A binder for this site on ferrous iron transport protein A from Corynebacterium faces a mixed chemical problem. A strand offers backbone groups that can take hydrogen-bond partners, hydrophobic side chains gather between that strand and a neighbouring helix, and charged residues lie around both. Covering such a surface means burying its nonpolar parts while making up for the water that its polar parts lose.

The target sequence: MRADQAPVDALVELPECCLRHAIESQPALALRMRELGFRPGVRVQMGRKVAGGARLVTIGSARYAVDAHTLRQLEVIPVAA

The starting nanobody: ELQLVESGGGLVQAGGSLTVSCAASGFTFSDLNLGWSRQAPGKERELVAAIKTDLTTDYADTVKGRFTISRDNAKNTLYLQMNSLKPEDTAMYYCAALRRVDLDGHRIYRVYWGQGTQVTVSG

Predicted complex (target, then binder):
Amino acid sequence: MRADQAPVDALVELPECCLRHAIESQPALALRMRELGFRPGVRVQMGRKVAGGARLVTIGSARYAVDAHTLRQLEVIPVAA
Amino acid sequence: ELQLVESGGGLVQAGGSLTVSCAASGFTFSDLNLGWSRQAPGKERELVAAIKTDLTTDYADTVKGRFTISRDNAKNTLYLQMNSLKPEDTAMYYCAALRRVDLDGHRIYRVYWGQGTQVTVSG
């Protein structure tokens, strides 16, 4: 599923090819996303809306706010909590 | 490293006013989107108010008309003026700073939180 469709407080995992074509077609962006921790096998906590109209996304100790446009470009698999 | 320290919390009577502050260091303050969130006991943290680098503001419906967010970029300080306080406003208030980490066409921010300041409204 797309990450923008994940419920608040959902625990998800990034599958193989977790970055959709719109990101992968931009090599510098794809590399930056991977540097930020958006890589296959990583578990991500999907959160509530925060300042700036984005959702909280937690990867390990890193807390990101990610806008809906970017969330639509991330593939995720729900993890049973 | 970006550090955020809240202050100004305390006990106040219902209908009263209180200003909380957040001092920031470690990054260019004027480049940060900022906000206040709160967490009451047993509840999820919720957004209260936000202020962007262009000074655009946004408020939760529950605080509109009562709370005012502002920033002083010369002092690296974020403020929340809270008027007409209600017992329901009792919470730990957290300062948030959003530092942009994305590339063109996408909006990704690293989120930093302060440790919070307690506001208690007795009624």

Nothing here is measured: the structures are computed, and every effect on binding reflects how a predictive model rates the interface. Numbering runs sequentially along each chain, without an antibody numbering scheme.

The starting nanobody makes most of its contacts through its CDR3 loop, whose backbone pairs with target Arg63, Ala65 and Asp67. CDR2 and framework residues meet the target around Arg48 to Ala51. Each variant is built on the incumbent, the best design so far, and compared with it.

Variant 1 combines p.Leu34Ile, p.Ala50Ser and p.Ile108Thr. Binder Leu34 in CDR1 grazes target Ala51, and binder Ala50 in CDR2 rests against it. In CDR3, Ile108 sits among target Met33, Leu36, Tyr64, Val66 and Thr70. The result is a predicted loss, with no reliable placement of the nanobody. Putting threonine's hydroxyl into a largely hydrophobic patch is a plausible cost, though the other replacements may contribute.

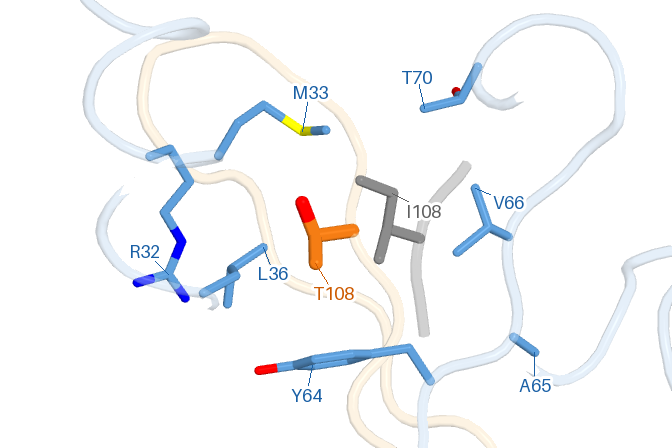
The p.Ile108Thr replacement, overlaid on the earlier pose, with the old side chain gray, the new one orange, and target residues including Met33, Leu36 and Tyr64 blue. Here and below, any dashes link polar atoms that lie close in one sampled model; the text counts only contacts that most of the models share.

Variant 2 enlarges two CDR3 valines through p.Val101Leu and p.Val111Ile. Binder Val101 touches target Leu36 and Tyr64 and makes a backbone hydrogen bond to target Arg32. Binder Val111 lies against target Leu56, Arg63, Tyr64 and Ala65, pairing its backbone with that of Arg63. Together the replacements bring a predicted loss. The pose is too uncertain to show new contacts, but at least one of the larger side chains may fit poorly.

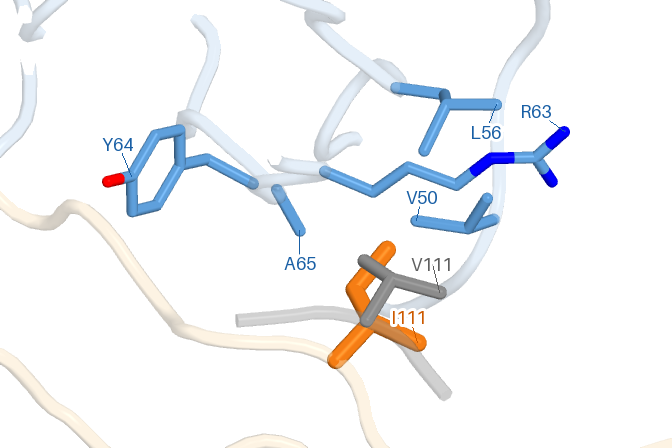
The p.Val111Ile replacement beside target Val50, Leu56, Arg63, Tyr64 and Ala65.

Variant 3 makes p.Tyr109Pro and p.Val111Trp. Binder Tyr109 leans on target Ala65 and bonds with its backbone, while binder Val111 sits by target Leu56 and Arg63. This is a predicted loss, and no dependable complex emerges. Proline has no backbone NH to donate, which could disrupt the pairing at 109, and tryptophan may be too bulky at 111.

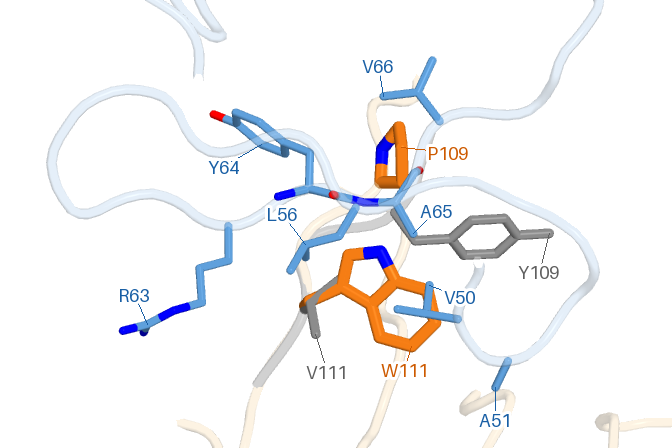
The p.Val111Trp and p.Tyr109Pro replacements, overlaid on the earlier pose, near target Leu56, Arg63 and Ala65.

Variant 4 carries p.Lys52Leu, p.Leu103Val and p.Arg110Trp. In CDR2, Lys52 brushes target Gly52. In CDR3, Leu103 meets target Ala28, Leu29 and Arg32, and Arg110 of the same loop meets target Tyr64. A predicted loss follows. Without a trustworthy pose, the effect of shortening the leucine cannot be separated from that of exchanging two positive charges for hydrophobic groups.

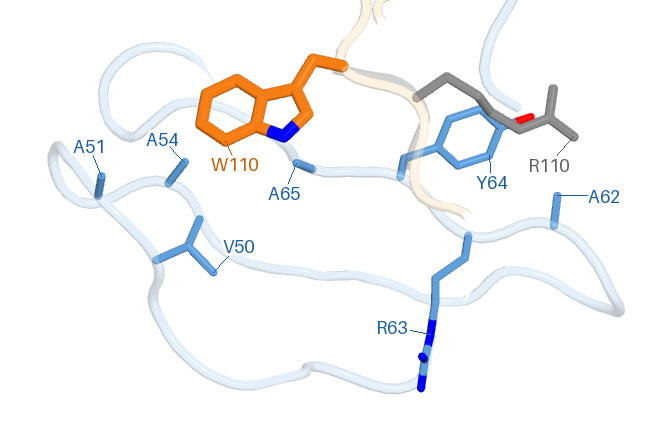
The p.Arg110Trp replacement with target residues including Arg63, Tyr64 and Ala65.

Variant 5 is p.Val101Leu alone, replacing the valine beside target Arg32, Leu36 and Tyr64. It gives a predicted gain and becomes the incumbent. Binder Leu101 keeps the same partners and backbone hydrogen bond. Nearby, target Leu29 trades contact with binder Leu103 and His106 for Arg107, and binder Ile108 leaves target Thr70. Leucine branches farther from the backbone and may seat the loop better, although the contacts offer no clear explanation. The comparison also points to p.Val111Ile as the liability in variant 2.

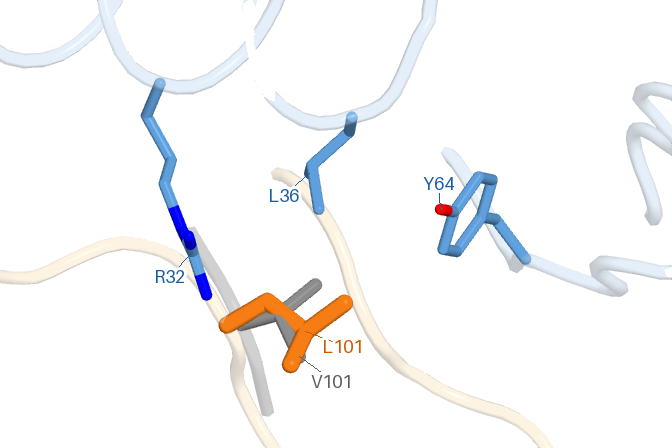
The p.Val101Leu replacement beside target Arg32, Leu36 and Tyr64.

Variant 6 adds p.Asp102Thr and p.Tyr109Arg in CDR3. Binder Asp102 only skims target Leu29, while binder Tyr109 covers target Ala65. The pair yields a predicted loss. Binder Thr102 now rests on target Leu29, and binder Arg110 gains contact with target Tyr64. The new Arg109 keeps the backbone bond to target Ala65 but gives up the packing, which suggests that the tyrosine ring is useful there.

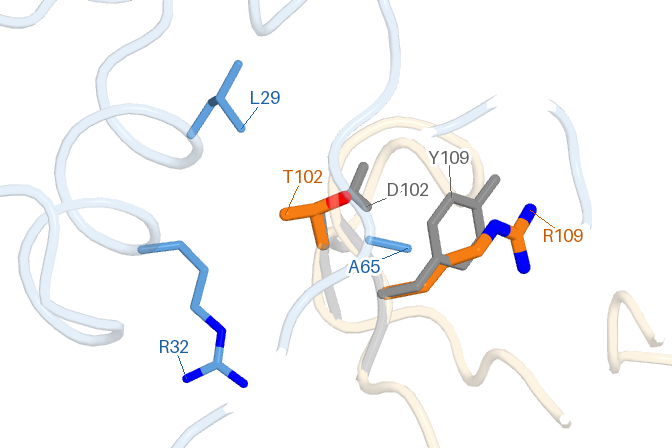
The p.Tyr109Arg and p.Asp102Thr replacements with target Leu29, Arg32 and Ala65.

Variant 7 pairs p.Ala50Gly with p.Arg107Tyr. Binder Ala50 touches target Ala51. In CDR3, Arg107 contacts target Leu29 and His69 and holds target Asp67 by a salt bridge and a backbone hydrogen bond. The outcome is a predicted gain, so both replacements join Leu101 in the incumbent. Binder Tyr107 keeps the backbone bond and lies against target Leu29, Asp67 and His69, while binder Gly50 scarcely reaches target Ala51.

Elsewhere, binder Asp58 gains a hydrogen bond to the backbone of target Gly52. Binder Glu44 loses both its salt bridge to target Arg48 and its close approach to the like charge of target Asp9. Removing a methyl group may let CDR2 settle differently, but neither replacement is isolated here.

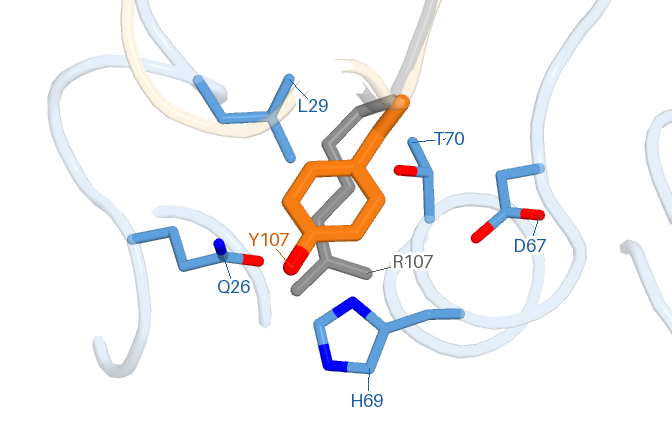
The p.Arg107Tyr replacement among target Gln26, Leu29, Asp67, His69 and Thr70.

Variant 8 introduces p.Leu101Trp and p.Tyr107Leu. In the incumbent, Leu101 engages target Arg32 and Tyr64, and binder Tyr107 spans target Leu29, Asp67 and His69. The predicted loss is large, and the binding geometry is unresolved. Tryptophan may crowd the space between the target's helix and strand, while leucine at 107 lacks the polar tip that tyrosine and arginine share.

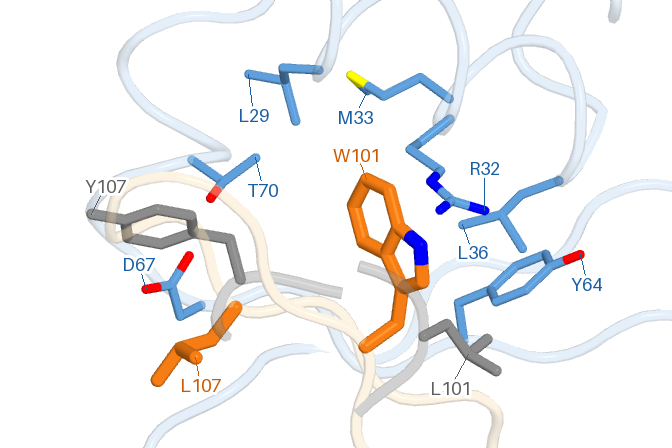
The p.Tyr107Leu and p.Leu101Trp replacements near target Leu29, Arg32, Leu36, Tyr64 and Asp67.

Variant 9 makes p.Leu101Ile and p.Tyr109Trp, changing the leucine by target Arg32 and Tyr64 and the tyrosine on target Ala65. It suffers a large predicted loss. Both new residues keep their backbone bonds, with the isoleucine also touching target Leu36 and the tryptophan reaching target Ala54 and Asp67. However, binder Asp58 releases target Gly52, binder Tyr107 leaves target His69, and binder Glu44 returns to target Asp9 and Arg48. The added local packing may come at the expense of the wider fit.

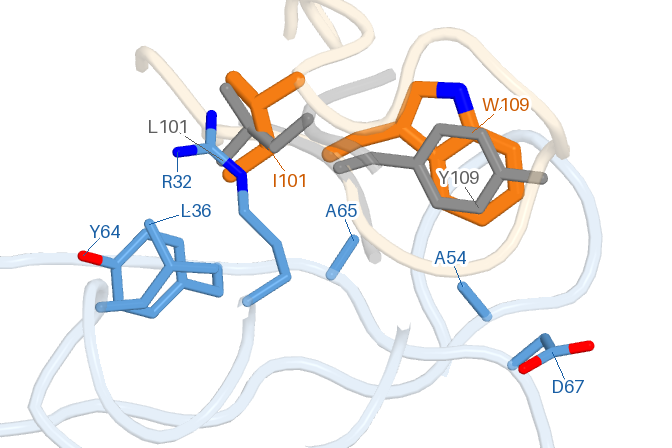
The p.Tyr109Trp and p.Leu101Ile replacements with target Arg32, Leu36, Ala54, Tyr64, Ala65 and Asp67.

Variant 10 combines p.Asp58Leu, p.Tyr107Phe and p.Ile108Tyr. In CDR2, Asp58 bonds to target Gly52. Binder Tyr107 pairs with target Asp67, and binder Ile108 nestles among target Leu29, Met33, Leu36 and Tyr64. A large predicted loss results, and the nanobody docks differently. Its Leu58 has no steady partner, its Phe107 just grazes target Arg63, and its Tyr108 lies on target Leu56, Arg63 and Tyr64. Leucine cannot make aspartate's side-chain hydrogen bond, and a ring at 108 may not fit where isoleucine does.

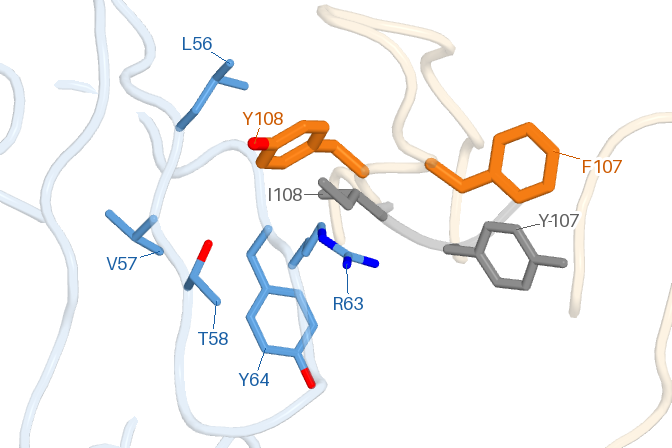
The p.Ile108Tyr and p.Tyr107Phe replacements near target Leu56, Arg63 and Tyr64, with the earlier binder overlaid on the variant's pose.

Variant 11 consists of p.Lys52Arg, p.Asp104Asn and p.Tyr109Val. Binder Lys52 rests on target Gly52, Asp104 in CDR3 brushes target Ala28, and binder Tyr109 pairs with target Ala65. These produce a large predicted loss and leave the pose uncertain. Losing the ring at 109 is one possible cause, as in variant 6, but the two milder replacements cannot be cleared.

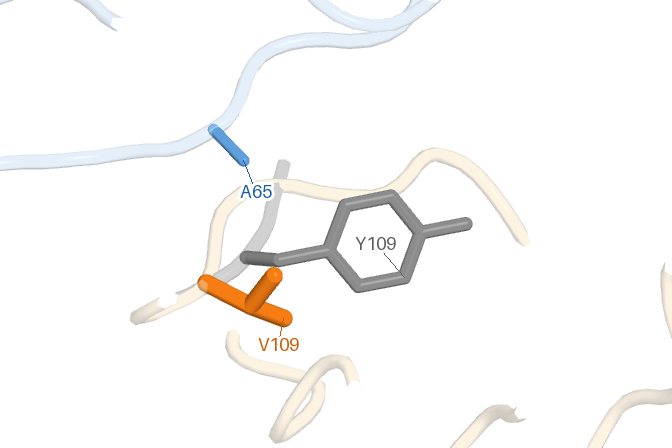
The p.Tyr109Val replacement beside target Ala65.

Variant 12 brings together p.Lys52Asn, p.Leu98Thr and p.Ile108Leu. The lysine touches target Gly52, Leu98 in CDR3 contacts target Val50 and Ala65, and the isoleucine occupies the patch around target Met33. Here too the predicted loss is large, with no credible docking to inspect. Threonine offers less hydrophobic surface at 98, and leucine's different branching could matter at 108 despite its equal size.

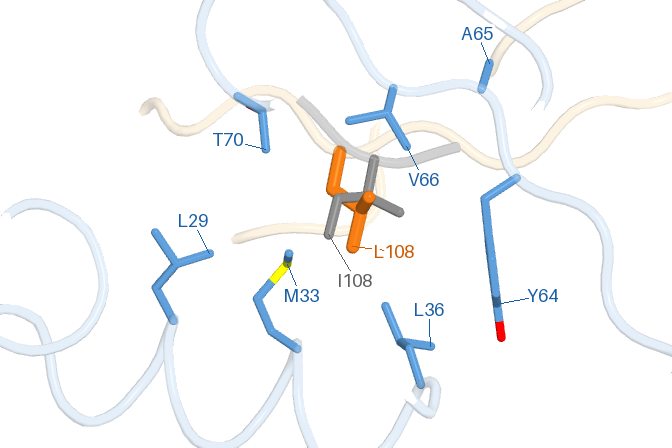
The p.Ile108Leu replacement among target residues including Leu29, Met33, Leu36 and Tyr64.

Variant 13 changes consecutive residues with p.Ile108Leu, p.Tyr109Trp and p.Arg110Phe. The isoleucine faces the hydrophobic patch, the tyrosine covers target Ala65, and the arginine lightly touches target Arg63 and Tyr64. The outcome is a large predicted loss, and the nanobody cannot be placed with confidence. This stretch may tolerate little reshaping, although the responsible replacement is unknown.

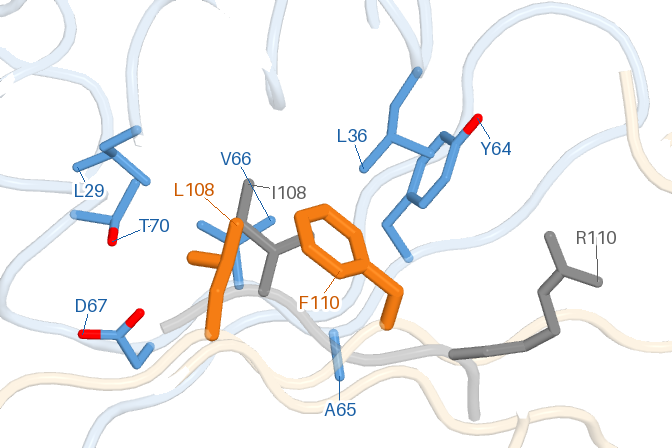
The p.Ile108Leu and p.Arg110Phe replacements near target Leu29, Leu36, Tyr64 and Ala65.

Variant 14 applies p.Leu98Ala, p.Leu101Val and p.Tyr107Arg. Binder Leu98 meets target Val50 and Ala65, binder Leu101 meets target Arg32 and Tyr64, and binder Tyr107 lies over target Asp67. The combination amounts to a large predicted loss, with no dependable contacts to read. Shortening both leucines plausibly removes hydrophobic support from the loop.

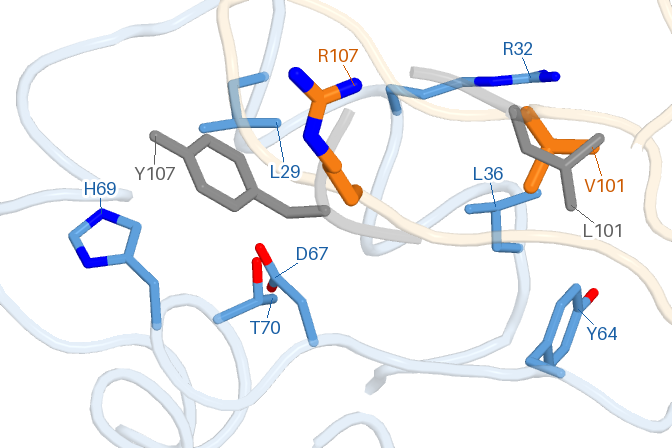
The p.Tyr107Arg and p.Leu101Val replacements with target residues including Arg32, Tyr64, Asp67 and His69.

Variant 15 is p.Tyr107Arg by itself, removing the ring that contacts target Leu29, Asp67 and His69. Predicted binding is essentially unchanged, and the incumbent stays. Binder Arg107 keeps the backbone bond to target Asp67, adds a salt bridge to it, and touches target Leu29 and Thr70, while binder Asp58 loses its bond to target Gly52. The trade appears even, hinting that Gly50 matters in variant 7 and the shortened leucines in variant 14.

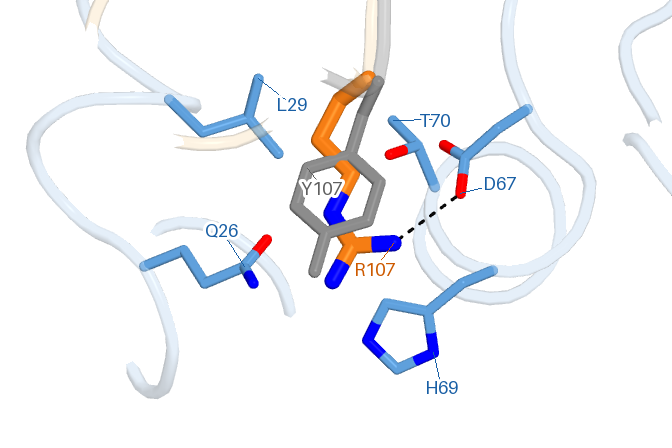
The p.Tyr107Arg replacement among target Gln26, Leu29, Asp67, His69 and Thr70.

Variant 16 couples p.Tyr107Arg, over target Asp67, with p.Val111Tyr, where the incumbent's valine touches target Leu56 and Ala65. This gives a large predicted loss. Binder Arg107 forms its salt bridge, and binder Tyr111 contacts target Val50, Leu56, Arg63 and Tyr64, with a backbone bond to Arg63. Yet binder Leu47, Asp58 and Leu98 lose target Lys49, Gly52 and Val50, respectively. Since the arginine alone is neutral, the tyrosine is the likely cause, perhaps because its bulk displaces neighbouring contacts.

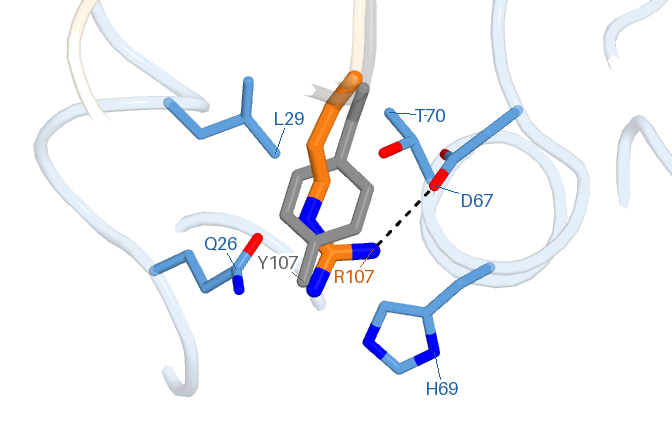
The p.Tyr107Arg replacement in this variant, with target Gln26, Leu29, Asp67, His69 and Thr70.

Variant 17 makes p.His106Glu, at a CDR3 position with no stable target contact in the incumbent. The prediction stays about level, so the replacement is not kept. Binder Glu106 only skims target Asp67, and binder Tyr107 loses its packing against target Asp67 and His69. Position 106 seems too peripheral for the added charge to matter much alone.

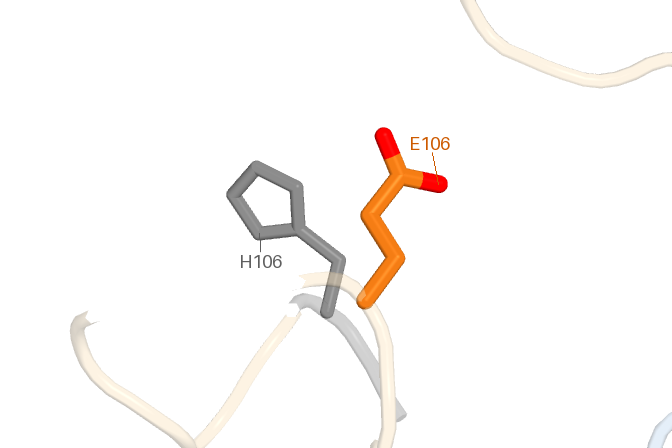
The p.His106Glu replacement, with no target residue near enough to be drawn.

Variant 18 joins p.His106Glu, p.Tyr107Arg and p.Val111Pro. The histidine has no steady partner, the tyrosine contacts target Leu29, Asp67 and His69, and the valine contacts target Leu56 and Ala65. The result is a predicted gain, and all three enter the incumbent. Binder Pro111 fits against target Leu56, Arg63 and Tyr64. Binder Arg107 hydrogen-bonds to target Gln26, Thr70 and Gln73 and keeps its backbone pairing with target Asp67, which binder Glu106 merely brushes.

Binder Glu44 regains its salt bridge to target Arg48, close to target Asp9, while binder Asp58 and Ile108 lose target Gly52 and Leu29, respectively. Proline's compact ring may stiffen the loop without crowding the site. Its two companions are each neutral alone, but the three may act together.

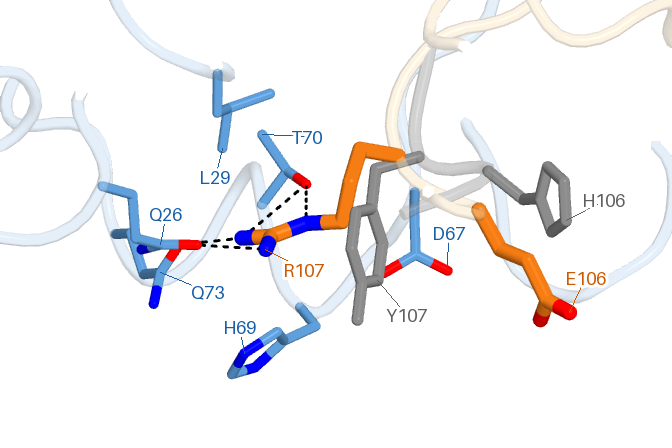
The p.Tyr107Arg and p.His106Glu replacements with target Gln26, Leu29, Asp67, His69, Thr70 and Gln73.

Variant 18 is the best design overall, with a confidently modelled interface and a large predicted gain over the start. It carries p.Ala50Gly, p.Val101Leu, p.His106Glu and p.Val111Pro, with position 107 back at its original arginine.

Its sequence: ELQLVESGGGLVQAGGSLTVSCAASGFTFSDLNLGWSRQAPGKERELVAGIKTDLTTDYADTVKGRFTISRDNAKNTLYLQMNSLKPEDTAMYYCAALRRLDLDGERIYRPYWGQGTQVTVSG

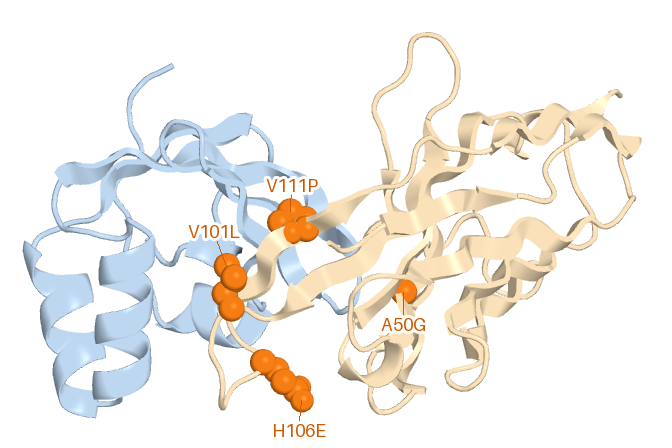
The whole final complex, with the target pale blue, the binder pale orange, and side chains that differ from the start as orange spheres.

Against this target, the predictions favor a CDR3 that pairs its backbone at 107 and 109 with target Asp67 and Ala65, surrounded by closely fitted hydrophobic side chains. Leucine is preferred at binder position 101, against target Leu36 and Tyr64. Position 111 suits a compact proline or valine beside target Leu56. The best design also retains Ile108 in the patch around target Met33, along with binder Leu98 and Tyr109 over target Ala65. Every variant altering those three is a predicted loss, though always with other replacements present.

At the polar edge, binder position 107 accepts arginine or tyrosine, and 106 accepts histidine or glutamate. Outside CDR3, glycine appears to suit binder position 50, while framework Leu47 and Trp113 cover target Val50 and binder Glu44 pairs with target Arg48. The predictions argue most directly against isoleucine or tyrosine at 111, and more tentatively against tryptophan at 101, 109 or 111 and polar or aromatic residues at 108. They favor side chains that fit while leaving the rest of the interface in place, since a larger residue can touch more of the target and still lower predicted binding.